# Reshaping a minibinder against a cupin domain

The starting design was an 85-residue minibinder that lay strand to strand against a Cupin type-2 domain-containing protein from Pseudomonadota. All structures and binding effects here are computational predictions, not experimental measurements.

Target sequence: MPGPGETSLAIYDFPPDTVMQNPTDVGQMIEELGGALPGLFECFEPDHPGMHTTPTIDYGILLQGELWLELDNGEQKLIRPGEIVIQRGTRHAWRNKSDQIARALFVMIGMKRD

Starting binder: VRVYIIDEDNKLHEKELEIEDGQLKIPNPIEDDDDDDDDDHVRLVPVLTIDYDDDGNSLKLKVIRKEVDDDGNYKVLSRNTFYVQ

A model of the two together, with the target as the first chain:
């Protein structure tokens, strides 16, 4: 995870949720993310796969496909290519309900903790 | 360009931003009007600018972090430029 005032950029290819229905595969994906971005794995909730909260300002830009942004209250919003999501350390998940790979770019800026 | 901003209560707000001269400037998501714990003459303000090319095949992202005092003066702390294809 980027420290306070640091900036990180990552591009993720999200497989369809049907590919990720196996709990073992989801656990492996999260573990691999934690290896690439130390501290990220610990932000994911083991009881709610995909739900995570990071101490970062996130700018998410959907490049290809479609993703649903799932929020804390269960609300889901369809994000289309070219659209941007801005988050400030909020609990969320990305869901790919399509049958195609979705590609998104994330810029993460580390925040000071209170 | 449609931009969705999630506030601290996990509420989604939609905004339509316009591209000017091939650039999209993202509003400051941390902006707070008149915060009283602000002896704080300085706030950290992230600014993201996205430059689109003509084909839409590549993006240039500029991330600038500023310290902004309560008079509106600012000092650039960092600049990061990313090229994405």
């Amino acid at each position: 995870m980027p420290g306070p005032g640091e900036t990180s950029l990552a591009i993720y290819d999200f497989p369809p949720d049907t590919v990720m229905q196996n709990p073992t595969d989801v656990g492996q994906m999260i573990e691999e993310l934690g290896g690439a971005l130390p501290g990220l794995f610990e932000c994911f909730e083991p009881d709610h796969p995909g739900m995570h909260t990071t101490p970062t300002i996130d700018y998410g830009i959907l490049l290809q496909g479609e993703l649903w942004l799932e929020l804390d209250n269960g609300e889901q919003k369809l994000i289309r290519p070219g659209e941007i999501v801005i988050q400030r350390g909020t609990r969320h998940a990305w869901r790919n309900k399509s049958d195609q790979i979705a590609r998104a770019l994330f810029v993460m800026i580390g925040m000071k903790r209170d | 360009v449609r931009v969705y901003i999630i506030d601290e209560d996990n509420k989604l707000h939609e905004k339509e931003l316009e591209i000017e001269d091939g650039q999209l400037k993202i509003p400051n998501p941390i902006e707070d009007d008149d915060d009283d714990d602000d002896d704080d003459h300085v706030r950290l303000v992230p600014v993201l600018t996205i430059d689109y090319d003509d084909d839409g095949n590549s993006l240039k992202l500029k991330v600038i972090r500023k310290e902004v005092d309560d008079d509106g003066n600012y000092k650039v702390l960092s600049r990061n430029t990313f090229y994405v294809q």

The binder's first strand paired its backbone with target I84 and I86, while later strands covered target T7, L9, Y59, L105 and I109. Each trial began from the current lead, initially this design, and was compared with it. Residues belong to the binder unless labelled as the target's.

## Trial 1: N10L/E14R/L24M

N10 hydrogen-bonded to the backbone of target R91, E14 formed a salt bridge with target K77, and L24 grazed target I84. The variant's affinity was estimated to be far lower, and it was dropped. No reliable pose emerged. R14 may have been repelled by the target lysine, though no substitution was tested alone.

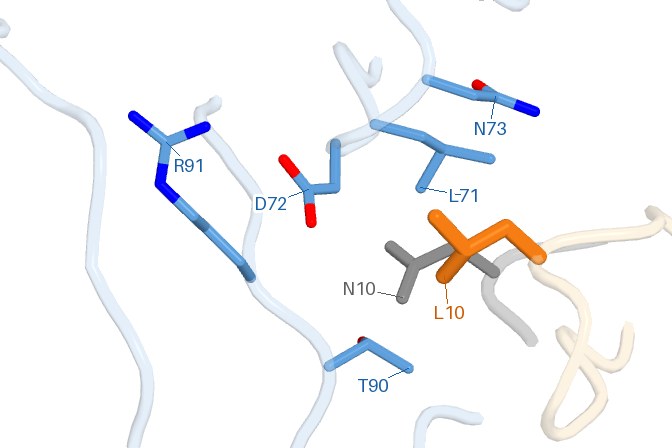
N10L near target L71, D72, T90 and R91, with the old side chain gray, the new one orange and target residues blue. Throughout, dashed lines are the polar contacts of just the one model drawn; some don't hold up in repeat predictions, and the text doesn't count them.

## Trial 2: V3I/I5D/P29V/D33Y

V3, I5 and P29 all rested against target I86, while loop residue D33 had no stable partner. This combination was predicted to enhance affinity and became the current lead. I3 and V29 retained the I86 packing, D5 formed a salt bridge with target R88, and Y33 reached target M111. Adding charge pairing and aromatic contact around a preserved hydrophobic patch probably helped.

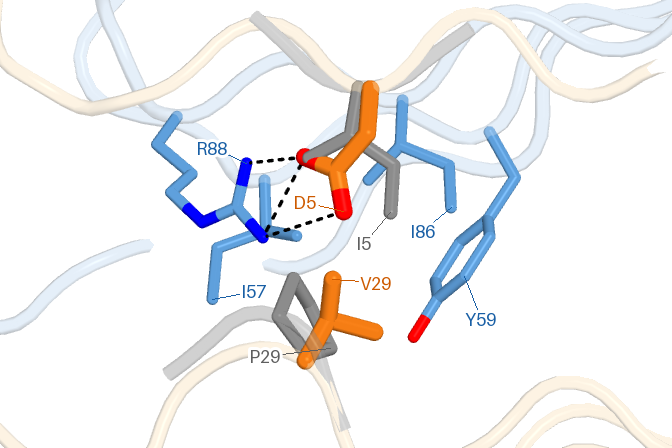
P29V and I5D beside target I57, Y59, I86 and R88.

## Trial 3: Y4F/V47T

Y4 lay against target K77, I79, E83 and V85 and hydrogen-bonded to E83; V47 made no lasting contact. Predicted binding remained comparable, so the lead stood. F4 preserved the packing without the side-chain hydrogen bond, and T47 only brushed target Y59. The ring apparently mattered more than its hydroxyl.

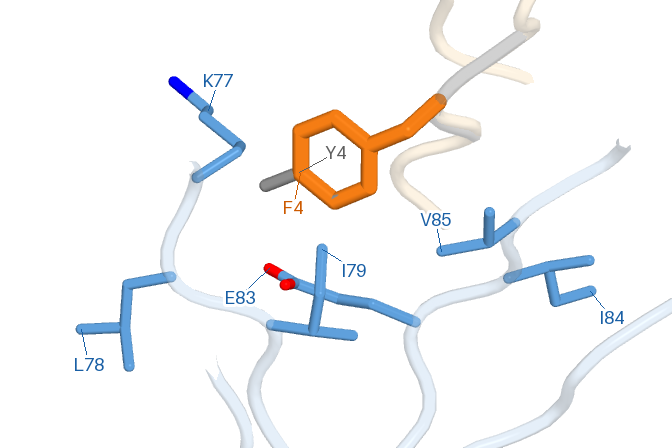
Y4F among target K77, I79, E83 and V85.

## Trial 4: I6V/F82Y

I6 contacted target L69, L71, I86 and Q87, and F82 covered target T7 and L9. With both substitutions introduced, the modelled interaction stayed about as strong, and neither was kept. V6 lost side-chain contact with target L69 and I86, while Y82 added a hydrogen bond to the backbone of target T7. These changes may have been minor or may have cancelled.

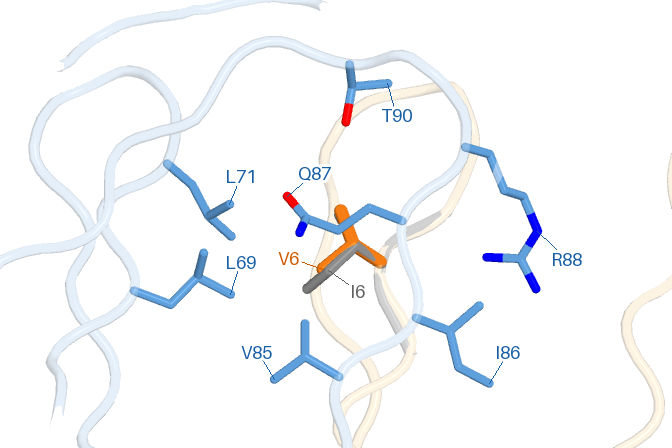
I6V near target L69, L71, I86 and Q87.

## Trial 5: R2Y/N10S/V63N

R2 leaned on target E83, N10 hydrogen-bonded to target D72 and R91, and V63 sat against target T7 and I109. The prediction was worse binding, leaving the lead unchanged. Y2 retained the E83 contact, S10 largely disengaged, and N63 hydrogen-bonded to target T7 but lost I109. A polar amide may suit that partly hydrophobic site poorly, although E14 also lost its salt bridge.

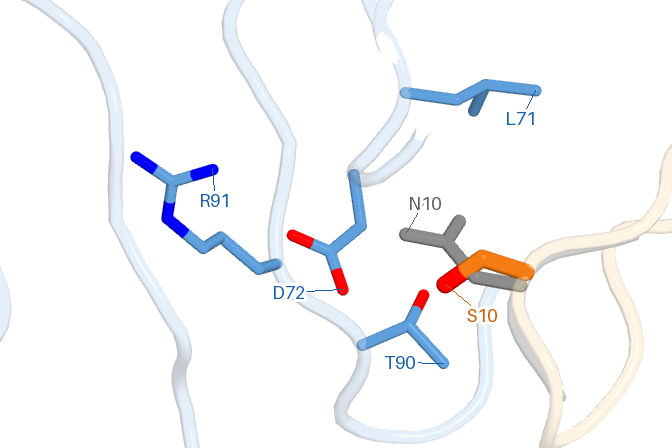
N10S near target L71, D72, T90 and R91.

## Trial 6: I6V/L24H/R65F

I6 nestled against target L69 and L71, L24 skimmed target I84, and R65 hydrogen-bonded to the backbone of target G5. The model estimated diminished binding, and the variant was discarded. V6 again lost packing, H24 made no stable contact, and F65 lay on target G5 and I109. Since trial 4 tolerated I6V, suspicion fell on the polar H24 or bulky F65.

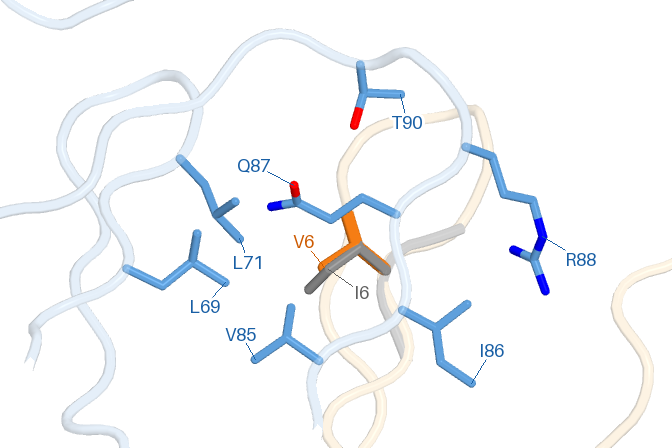
I6V beside target L69, L71, I86 and Q87.

## Trial 7: R2D/D5R/P46Q/L61Y

R2 touched target E83, D5 paired with target R88, P46 contacted target I109, and L61 met target L105. Estimated affinity fell far below that of the current lead, which was retained. The variant had no trustworthy pose. Both charge reversals would put like charges together, a plausible cause, though the other substitutions could also have contributed.

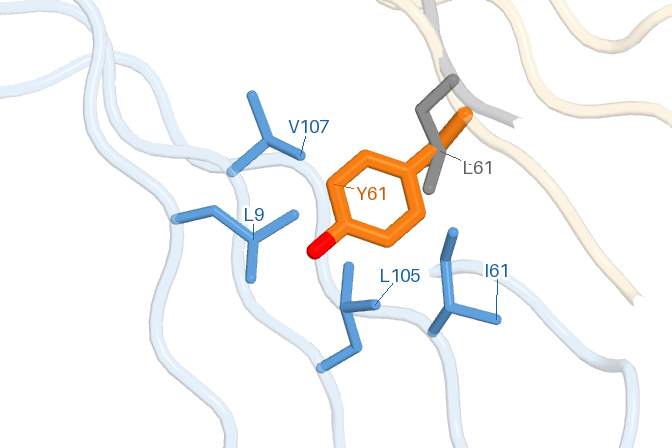
L61Y, laid onto the earlier design's pose, near target L9, I61, L105 and V107.

## Trial 8: R2P/Y4F

R2 and Y4 both contacted target E83 and belonged to the paired strand. This variant was predicted to reduce affinity and was set aside. Backbone pairing persisted, but V1 slipped off target I84. Because trial 3 tolerated Y4F, proline was the likelier cause, perhaps by distorting the start of the strand.

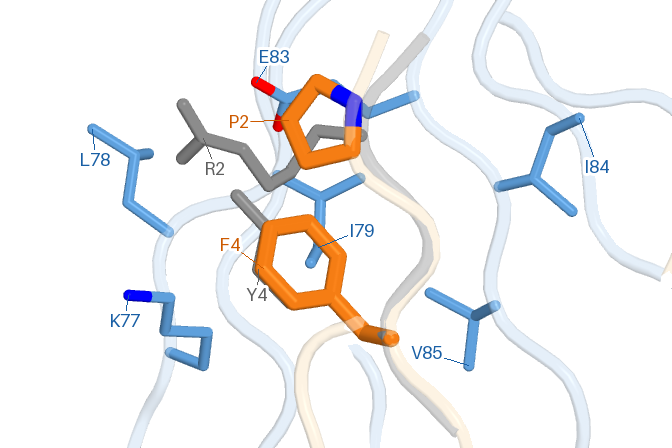
Y4F and R2P near target K77, I79, E83, I84 and V85.

## Trial 9: Y52V/V63A

Y52 lightly touched target I84, and V63 packed against target T7 and I109. Predicted binding deteriorated, so the lead held. V52 had no steady contact, and A63 scarcely reached the target. Together with trial 5, this suggested that position 63 benefits from a nonpolar side chain large enough to reach across.

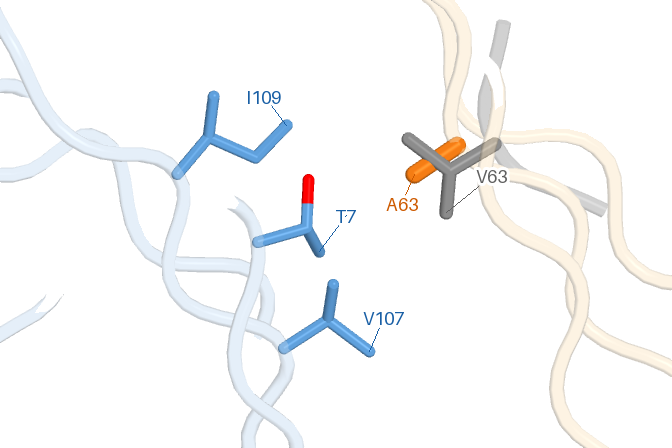
V63A facing target T7, V107 and I109.

## Trial 10: Y4F/R65V/F82W

Y4 hydrogen-bonded to target E83, R65 to the backbone of target G5, and F82 lay over target T7 and L9. Once these substitutions were introduced, the modelled interaction strengthened, giving a new lead. F4 and W82 kept their packing partners, and V65 contacted target G5 and I109. Nearby, E67 paired with target K112 and S78 hydrogen-bonded to target G5. Given the earlier neutral result with Y4F, a closer fit around positions 65 and 82 seemed the likelier explanation.

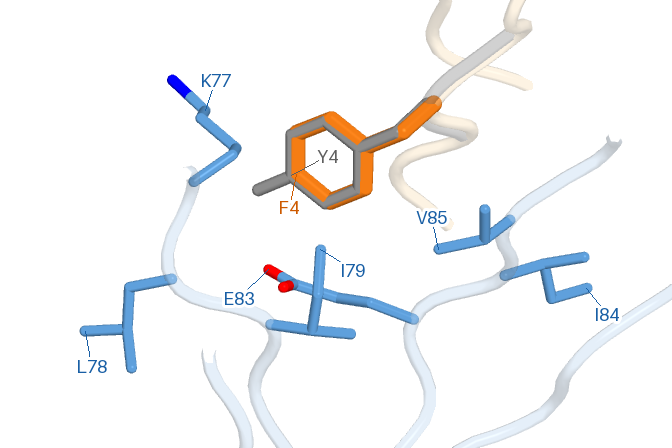
Y4F against target K77, I79, E83 and V85.

## Trial 11: I6A/N10L/L12F/L77S

I6 and L12 both contacted target L71, N10 hydrogen-bonded to target D72, T90 and R91, and L77 grazed target G5 and K112. The forecast was weaker binding, and the lead stayed. A6 lost most of its packing and its backbone hydrogen bond to target R88. L10 gave up the original hydrogen bonds, F12 broadened its contacts, and S77 remained marginal. Alanine was probably too small for its site, although it was not tested separately.

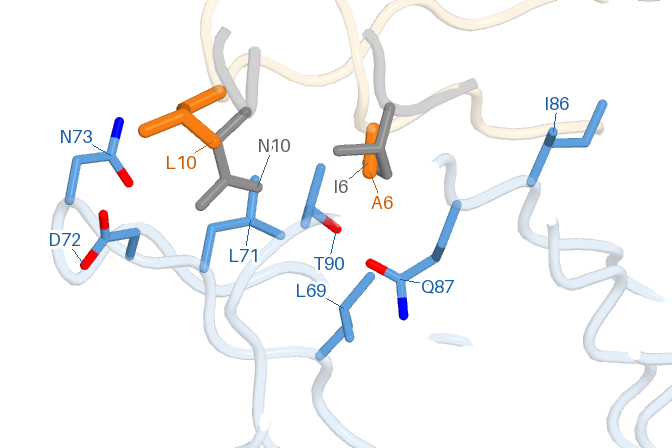
I6A and N10L near target L69, L71, D72, I86 and T90.

## Trial 12: D5Q/N10K/L44Q/V65T

D5 paired with target R88, N10 hydrogen-bonded to target D72, L44 skirted target I109 through K112, and V65 contacted target G5 and I109. The model estimated that binding declined, and nothing was carried forward. K10 formed a salt bridge with target D72, and Q44 hydrogen-bonded to the backbone of target G110 and K112. However, Q5 lost its salt bridge, T65 pulled away, and I6 lost its hydrogen bond to target R88. These losses apparently outweighed the new polar contacts.

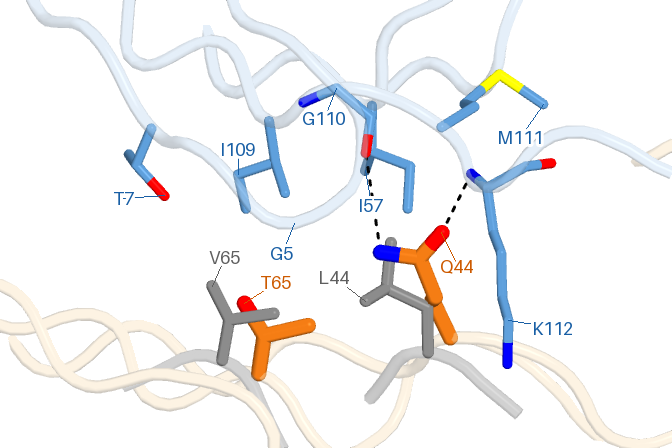
L44Q and V65T near target G5, I109, G110, M111 and K112.

## Trial 13: N10G/D40K/P46S/N80D

N10 hydrogen-bonded around target D72 and T90, D40 had no stable partner, P46 contacted target I57 and I109, and N80 brushed target T7. Affinity was estimated to be higher, making this the current lead. S46 hydrogen-bonded to target Y59 and D80 to target T7, which may explain the gain. K40 stayed free and G10 made little contact, so the asparagine's hydrogen bonds were dispensable in this combination.

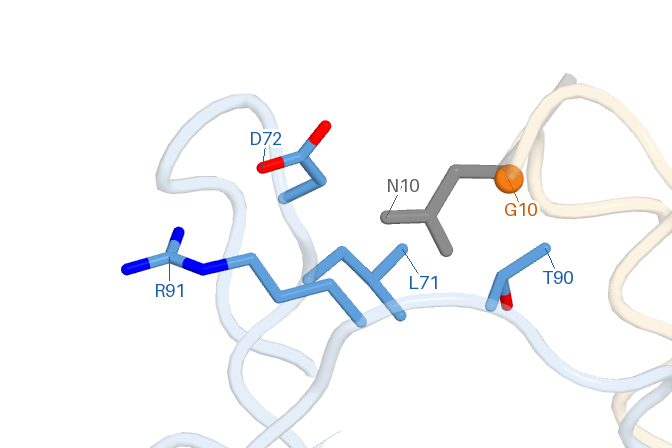
N10G near target L71, D72, T90 and R91.

## Trial 14: F4Y/S46H/V65Q/W82F

F4 contacted target E83, S46 hydrogen-bonded to target Y59, V65 touched target I109, and W82 spanned target T7 through L9 and V107. The set was predicted to be affinity-neutral and was not adopted. Y4 and Q65 added hydrogen bonds and H46 added packing, but F82 lost target S8 and V107. Gains and losses plausibly balanced.

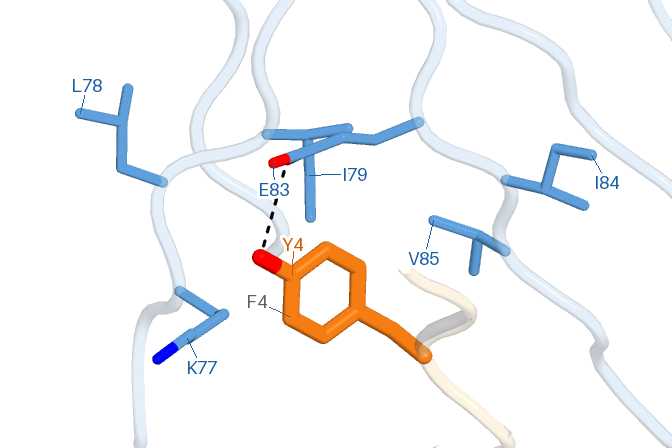
F4Y beside target K77, I79, E83 and V85.

## Trial 15: E8S/D32R

Loop residue E8 rested on target R88, while D32 had no lasting contact. Predicted binding improved, and the variant became the current lead. S8 barely reached the target and R32 stayed unengaged, so their own contacts did not explain the result. Neighbouring E31 gained packing with target I57 and M111, hinting at an indirect effect.

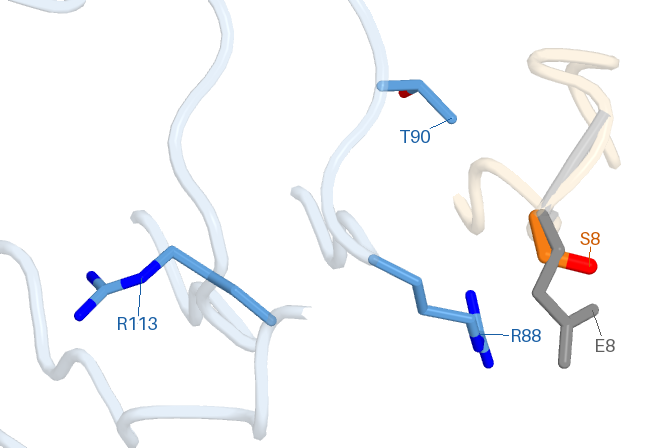
E8S near target R88, T90 and R113.

## Trial 16: L44A/L77P

L44 lightly touched target I57 and I109 through M111, and L77 sat against target G5. After these substitutions, the modelled interaction weakened sharply, and the lead was kept. Neither new residue held a contact, and V29 and V65 also lost some packing. Proline may have disrupted its strand, while alanine may have removed internal support.

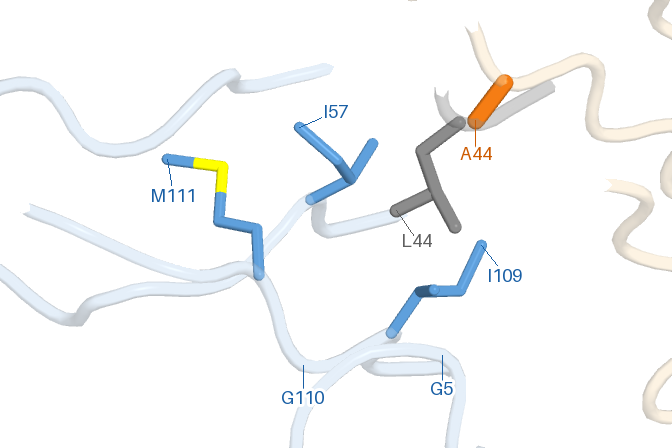
L44A near target G5, I57, I109, G110 and M111.

## The final design

The best design came from trial 15 and carried the substitutions of trials 2, 10, 13 and 15. Its interface was modelled with confidence, and it was predicted to bind far better than the starting design.

Final binder: VRIFDIDSDGKLHEKELEIEDGQLKIPNVIERYDDDDDDKHVRLVSVLTIDYDDDGNSLKLKVIVKEVDDDGNYKVLSRDTWYVQ

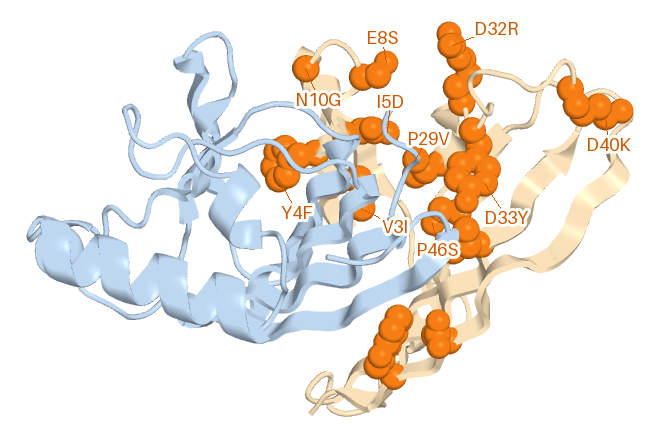
The final complex, with the target pale blue, the binder pale orange and side chains that differ from the start as orange spheres.

## What this target wants

The predictions favored an intact first strand paired with target I84 and I86. Along it, they favored a hydrophobic residue at binder position 3, phenylalanine or tyrosine at 4, and isoleucine at 6, where valine was tolerated once. Acidic D5, E14, E31 and D35 complemented target R88, K77 and K112.

Across the neighbouring surface, the preferred design placed nonpolar V29, L48, L61, V63, V65 and V84 against target I57, Y59, T7, L105 and I109, with a large aromatic at 82. Y33 met target P4, G5 and K112, while S46 and D80 supplied hydrogen bonds to target Y59 and T7.

The predictions disfavored charge reversals facing target K77, E83 or R88, proline at binder positions 2 and 77, alanine at 6 and 63, and asparagine at 63. Extra hydrogen bonds did not reliably offset lost packing. Because substitutions always came in groups, each single-position preference remains an inference.